Side-chain recognition between a minibinder and a bacterial AAA-type ATPase domain

The target is an AAA-type ATPase core domain from a bacterium of the Bacillota. Its site consists of exposed β-strand edges and the helices and loops around them.

Target sequence: MQGLLHSPKIIILDEPTGGLDPLMQQTFFEILKEENQRGATVLFSSHILSEVQKLCHRVAIIKEGRIIRIDTMASLQENMYLKVELETKDQLPETFLNEAMSNPKIIDHNLSFMYKGDTNELIAKLAQLDVVRISMSEPDLEEIFMHYYEKE

Starting sequence of the 63-residue binder: EESEADVVVEAMREQLKNGRNTLFLLDDGGAVAFRPPKDTENLEELVEEIAEEVYEFFEELEQ

Binder strand 1 pairs with target R58, A60 and I62, and strand 2 with target V42, F44 and S46, while the binder's two helices pack alongside. All structures and binding outcomes here are computational estimates, and none has been measured. Each mutant is made from, and compared with, the best design so far, called the parent. Substitutions always refer to the binder.

The first mutant combines L23A in strand 1 with R35L in strand 2. L23 packs against target V52, C56 and L141, while R35 hydrogen-bonds to target N36 and the backbone of L55. Predicted binding is improved, and this mutant becomes the parent. A23 keeps the strand pairing but packs only on target C56, and L35 rests against target N36 and V42. Relief of crowding or removal of a partly buried charge could be responsible.

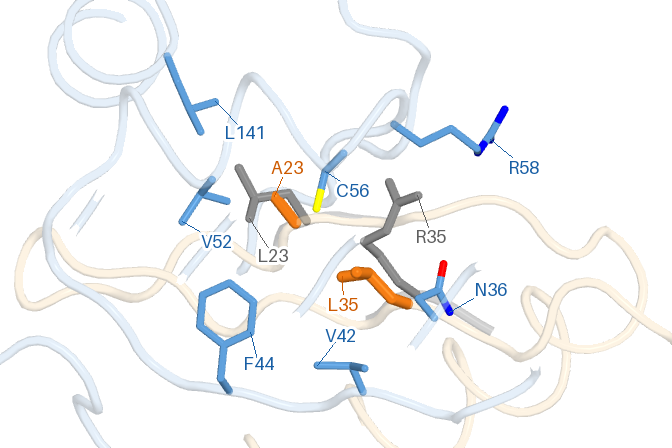
L23A and R35L near target N36, V42, V52 and C56, with old side chains gray, new ones orange and target residues blue. Only one of the repeated predictions is pictured each time, with dashes for its possible hydrogen bonds; the text goes by what most predictions agree on, which may be fewer bonds.

A23G removes the methyl group touching target C56, and E49V replaces a helix 2 glutamate lying on target I10. Computed affinity stays about level, and the parent is kept. G23 still pairs with target R58 and A60, while V49 only grazes target I10. Position 23 seems to contribute mainly through its backbone.

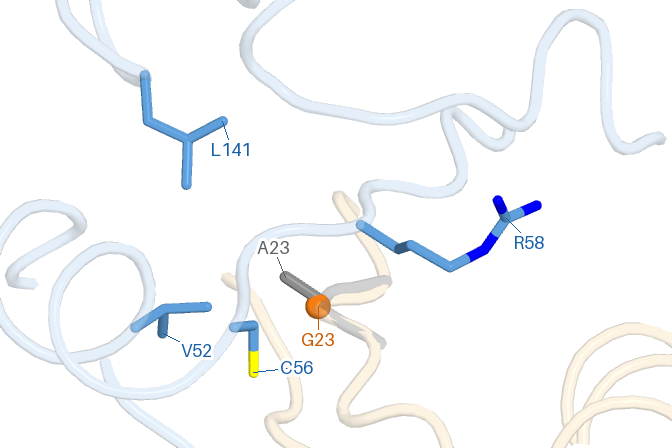
A23G beside target V52, C56, R58 and L141.

A23R lengthens that same side chain, and L35I moves the branch point of the residue against target N36 and V42. This mutant is predicted to bind more weakly than the parent. R23 reaches target V52, Q53, C56 and L141, and I35 touches target V42, L55 and C56. Placing a charge among largely nonpolar groups may cost more than the added packing returns, although isoleucine could share the blame.

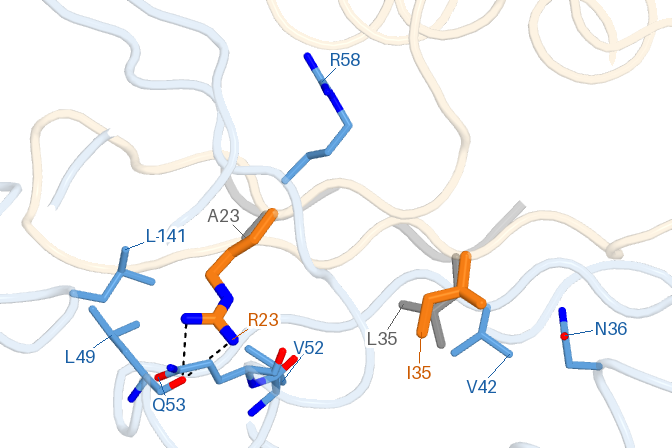
A23R and L35I among target N36, V42, V52, Q53 and L141.

A23P alters the alanine paired with target R58 and A60, and K38R changes a loop residue touching target N36. Modelled binding is severely impaired. P23 loses the backbone bond to target R58, and R38 finds no lasting partner. Proline has no amide hydrogen to donate, so interrupted strand pairing is the likely cause.

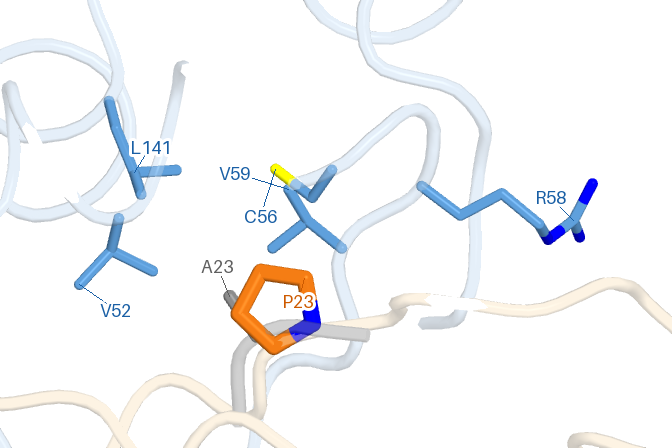
A23P beside target C56, R58 and V59.

Q15L replaces a helix 1 glutamine hydrogen-bonded to target R58, and E49I replaces the glutamate on target I10. Predicted affinity hardly moves, so neither is retained. L15 trades the hydrogen bond for packing on target I70, a roughly even exchange perhaps, and I49 keeps the contact with target I10.

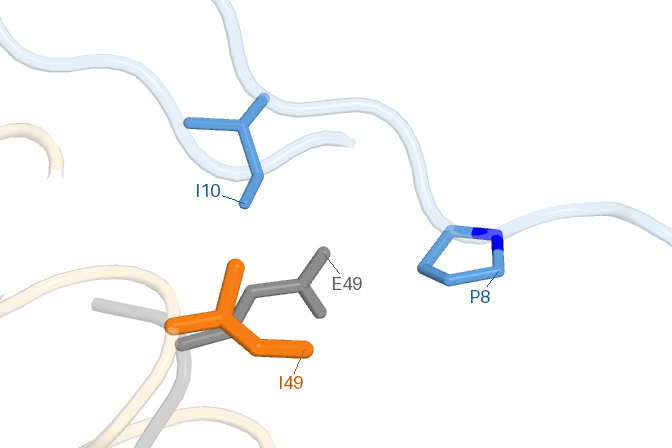
E49I next to target P8 and I10.

Q15N shortens the side chain bonded to target R58, while A31E changes a strand 2 alanine that pairs with target S46 and touches V52. The mutant is expected to be a weaker binder than the parent. N15 keeps its hydrogen bond, but E31 packs on target L49, and binder L25 and D27 lose contact with target Y149. A carboxylate in nonpolar surroundings is the more plausible liability.

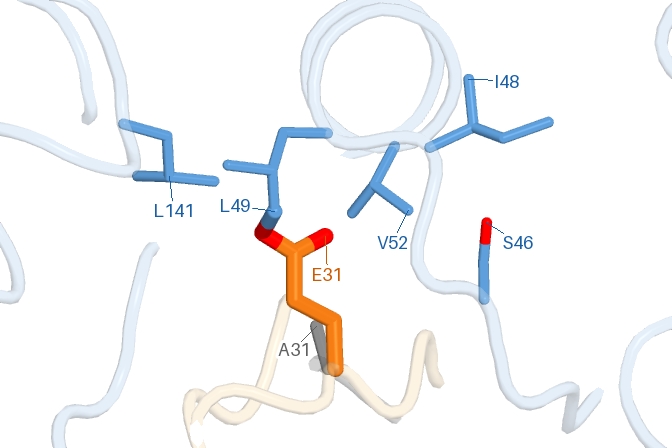
A31E near target S46, L49 and V52.

L25Y enlarges a strand 1 leucine packed against target V59, L141, F145 and Y149. It comes with L61A, at a helix 2 residue that merely brushes target D14 and S45. Computed binding is impaired. Y25 reaches target L49 but loses Y149, and A61 makes no steady contact. The bulkier, more polar ring may fit this hydrophobic pocket poorly.

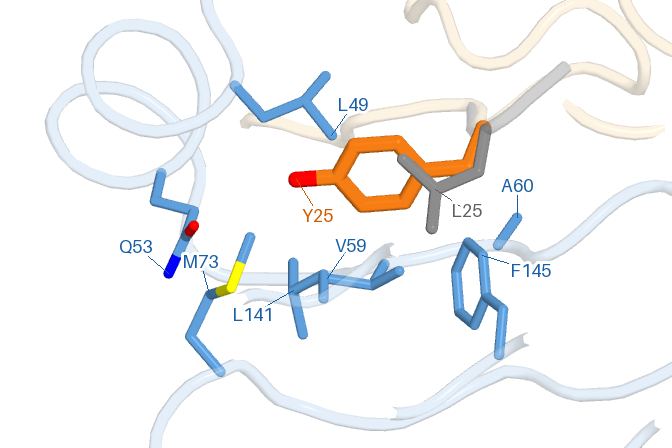
L25Y among target L49, V59, L141 and F145.

A33M extends a strand 2 alanine lying against target F44. F57T shrinks a helix 2 phenylalanine that covers target I12, L13, D14 and L43 through S45. Predicted affinity falls steeply. M33 pushes toward target V52 and C56, and T57 retains only target I12. Crowding at one position and lost hydrophobic cover at the other could both contribute.

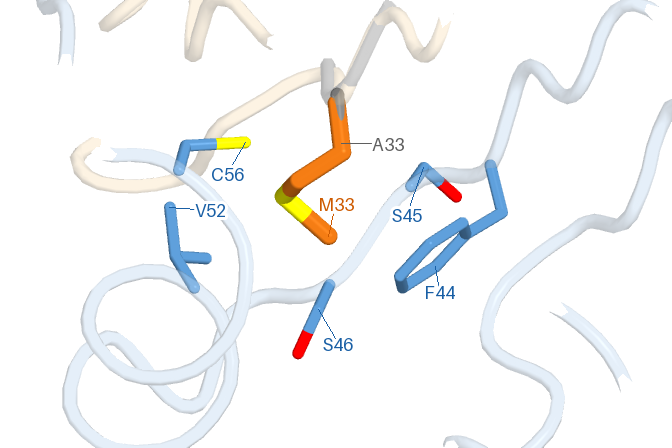
A33M beside target F44, V52 and C56.

V7I enlarges a helix 1 residue on target I62, R66 and I67. N21F replaces a loop asparagine that touches target C56 and hydrogen-bonds to the backbone of L55, H57 and R58. The mutant is modelled as a weaker binder than the parent. I7 touches target I62 and G65, while F21 lies on target R58 and I70 without the former hydrogen bonds. The new packing apparently fails to repay what is lost.

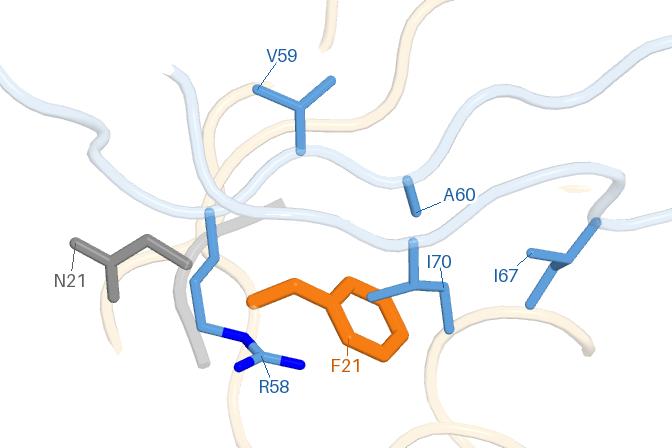
N21F near target R58 and I70, with the old binder superimposed on the new pose.

D27Y changes a loop residue touching target Y149, and A33L enlarges the alanine against target F44. Predicted binding is greatly impaired. The complex cannot be modelled with confidence, so no contacts explain the result. Poor tolerance of bulk at position 33 would agree with the methionine mutant, but tyrosine may also be at fault.

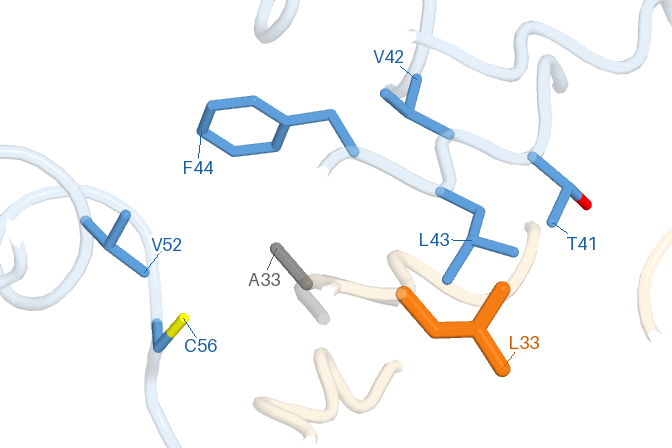
A33L with target F44, V52 and C56.

P37K replaces a loop proline on target G39 and T41, and E53L replaces a helix 2 glutamate on target I12. Expected affinity stays about level, leaving the parent in place. K37 makes a backbone hydrogen bond to target T41, and L53 still packs on target I12. Both positions appear tolerant.

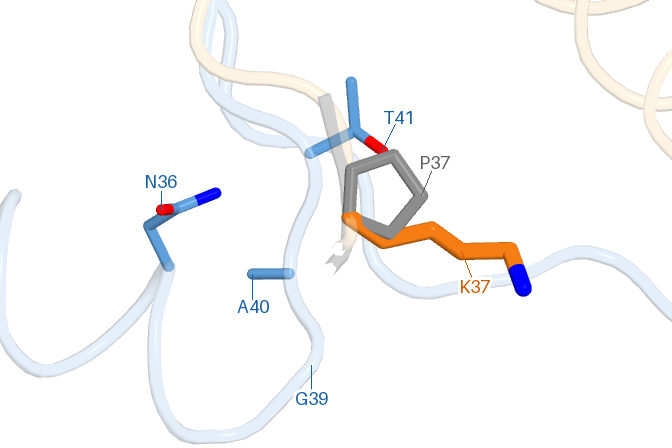
P37K near target G39, A40 and T41.

L25Y returns to the pocket of target V59, L141 and F145, now with L35D at the leucine against target N36 and V42. This mutant is predicted to be a far weaker binder than the parent. Y25 again loses target Y149, and D35 keeps its backbone bonds but no side-chain packing. The drop exceeds that of the earlier L25Y mutant, suggesting an added penalty for a carboxylate beside target V42.

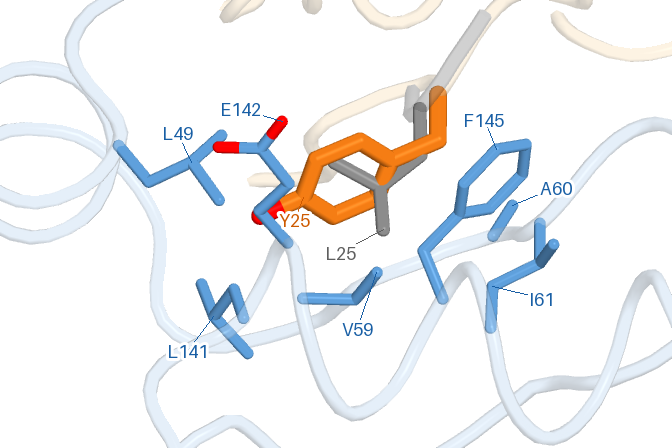
L25Y with target L49, V59, I61, L141 and F145.

T22V changes a strand 1 threonine resting on target R58, and A33G removes the methyl against target F44. Computed binding is essentially preserved, and the parent stands. V22 still touches target R58. G33 keeps its backbone pairing, and binder L35 now reaches target F44, perhaps making up for the missing methyl.

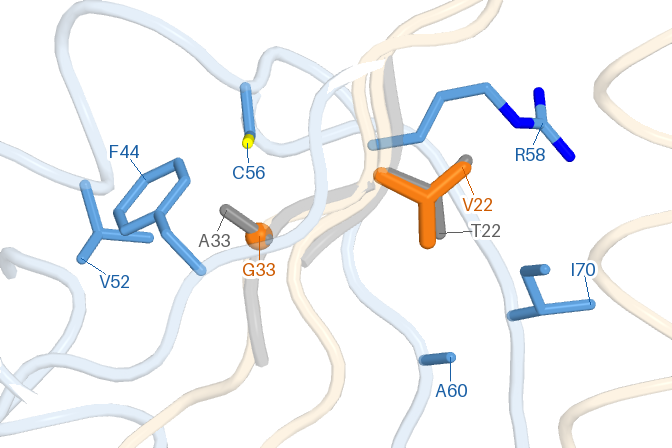
A33G and T22V near target F44, C56 and R58.

A33G, at the alanine on target F44, is next paired with E45S, at a helix 2 residue with no steady target contact. Predicted affinity again stays level, and the parent is unchanged. S45 of the binder remains out of contact, and binder L35 again touches target F44. Glycine at position 33 looks close to neutral.

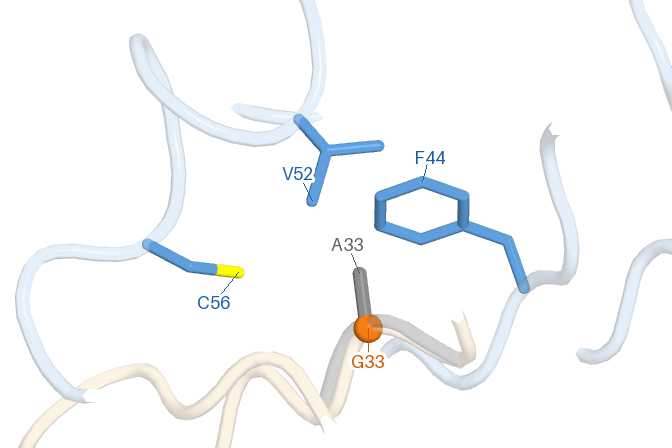
A33G beside target F44, V52 and C56.

The same A33G substitution is then joined by Q15E, at the glutamine bonded to target R58. The mutant is predicted to be a stronger binder and becomes the parent. E15 forms a salt bridge with target R58 and packs on I70, while G33 stays paired with target F44. The level results of the other A33G mutants point toward charge complementarity, although Q15E is not tested alone.

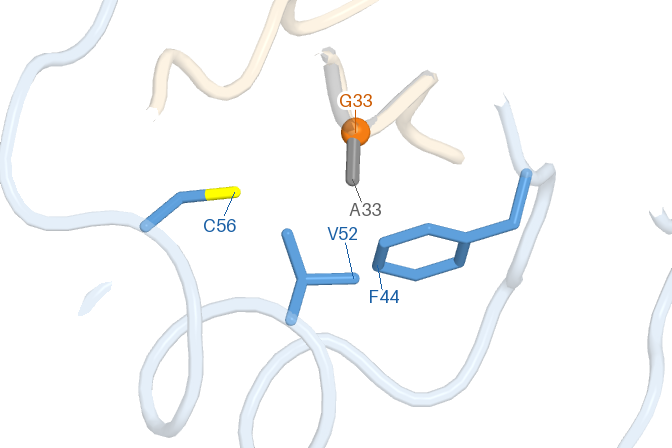
A33G with target F44, V52 and C56.

G30A adds a methyl to a strand 2 glycine that skims target S46, H47 and L49. P36F replaces a loop proline whose backbone bonds to target N36. Modelled binding is improved, and both substitutions are kept. A30 packs on target H47, while F36 keeps the backbone bond without new packing. Binder L46 gains target I10, and binder N21 loses its contacts with target L55 through H57. The methyl may help, but the contacts do not clearly explain the gain.

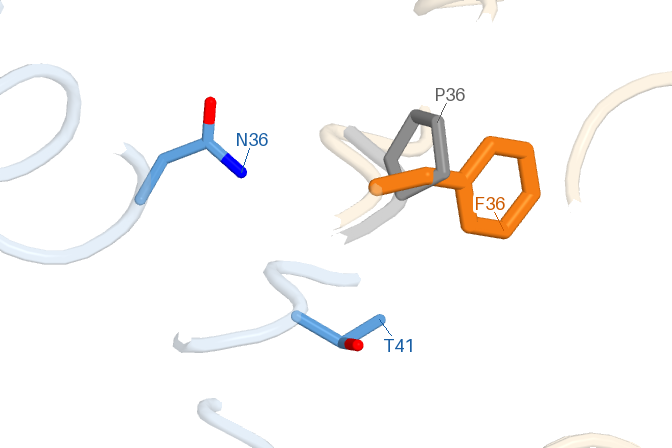
P36F near target N36 and T41.

This mutant is the best design overall, carrying Q15E, L23A, G30A, A33G, R35L and P36F. Its interface is modelled with confidence, and it is predicted to bind far better than the starting design.

Final sequence: EESEADVVVEAMREELKNGRNTAFLLDDGAAVGFLFPKDTENLEELVEEIAEEVYEFFEELEQ

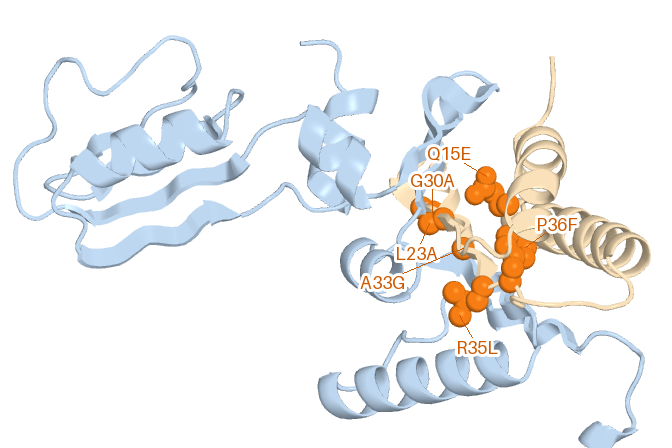
The final complex, with the target pale blue, the binder pale orange and side chains that differ from the start as orange spheres.

The predictions favor a binder that pairs with both target strand edges, through the backbone of positions 23 and 25 on one side and 31, 33 and 35 on the other. Alanine or glycine suits positions 23 and 33, and alanine suits 30 and 31. Leucine is favored at 25, against target V59, L141 and F145, and at 35, against target V42. The best design also keeps V7 on target I62 and I67, spreads F57 over target I12 and L43, and offers E15 to target R58. Positions 37, 45, 49 and 53 seem more forgiving.

Since substitutions come in pairs, the warnings are inferences. The predictions disfavor proline or arginine at 23, tyrosine at 25, bulk at 33, acidic side chains at 31 or 35, and possibly phenylalanine at 21 or a small residue at 57.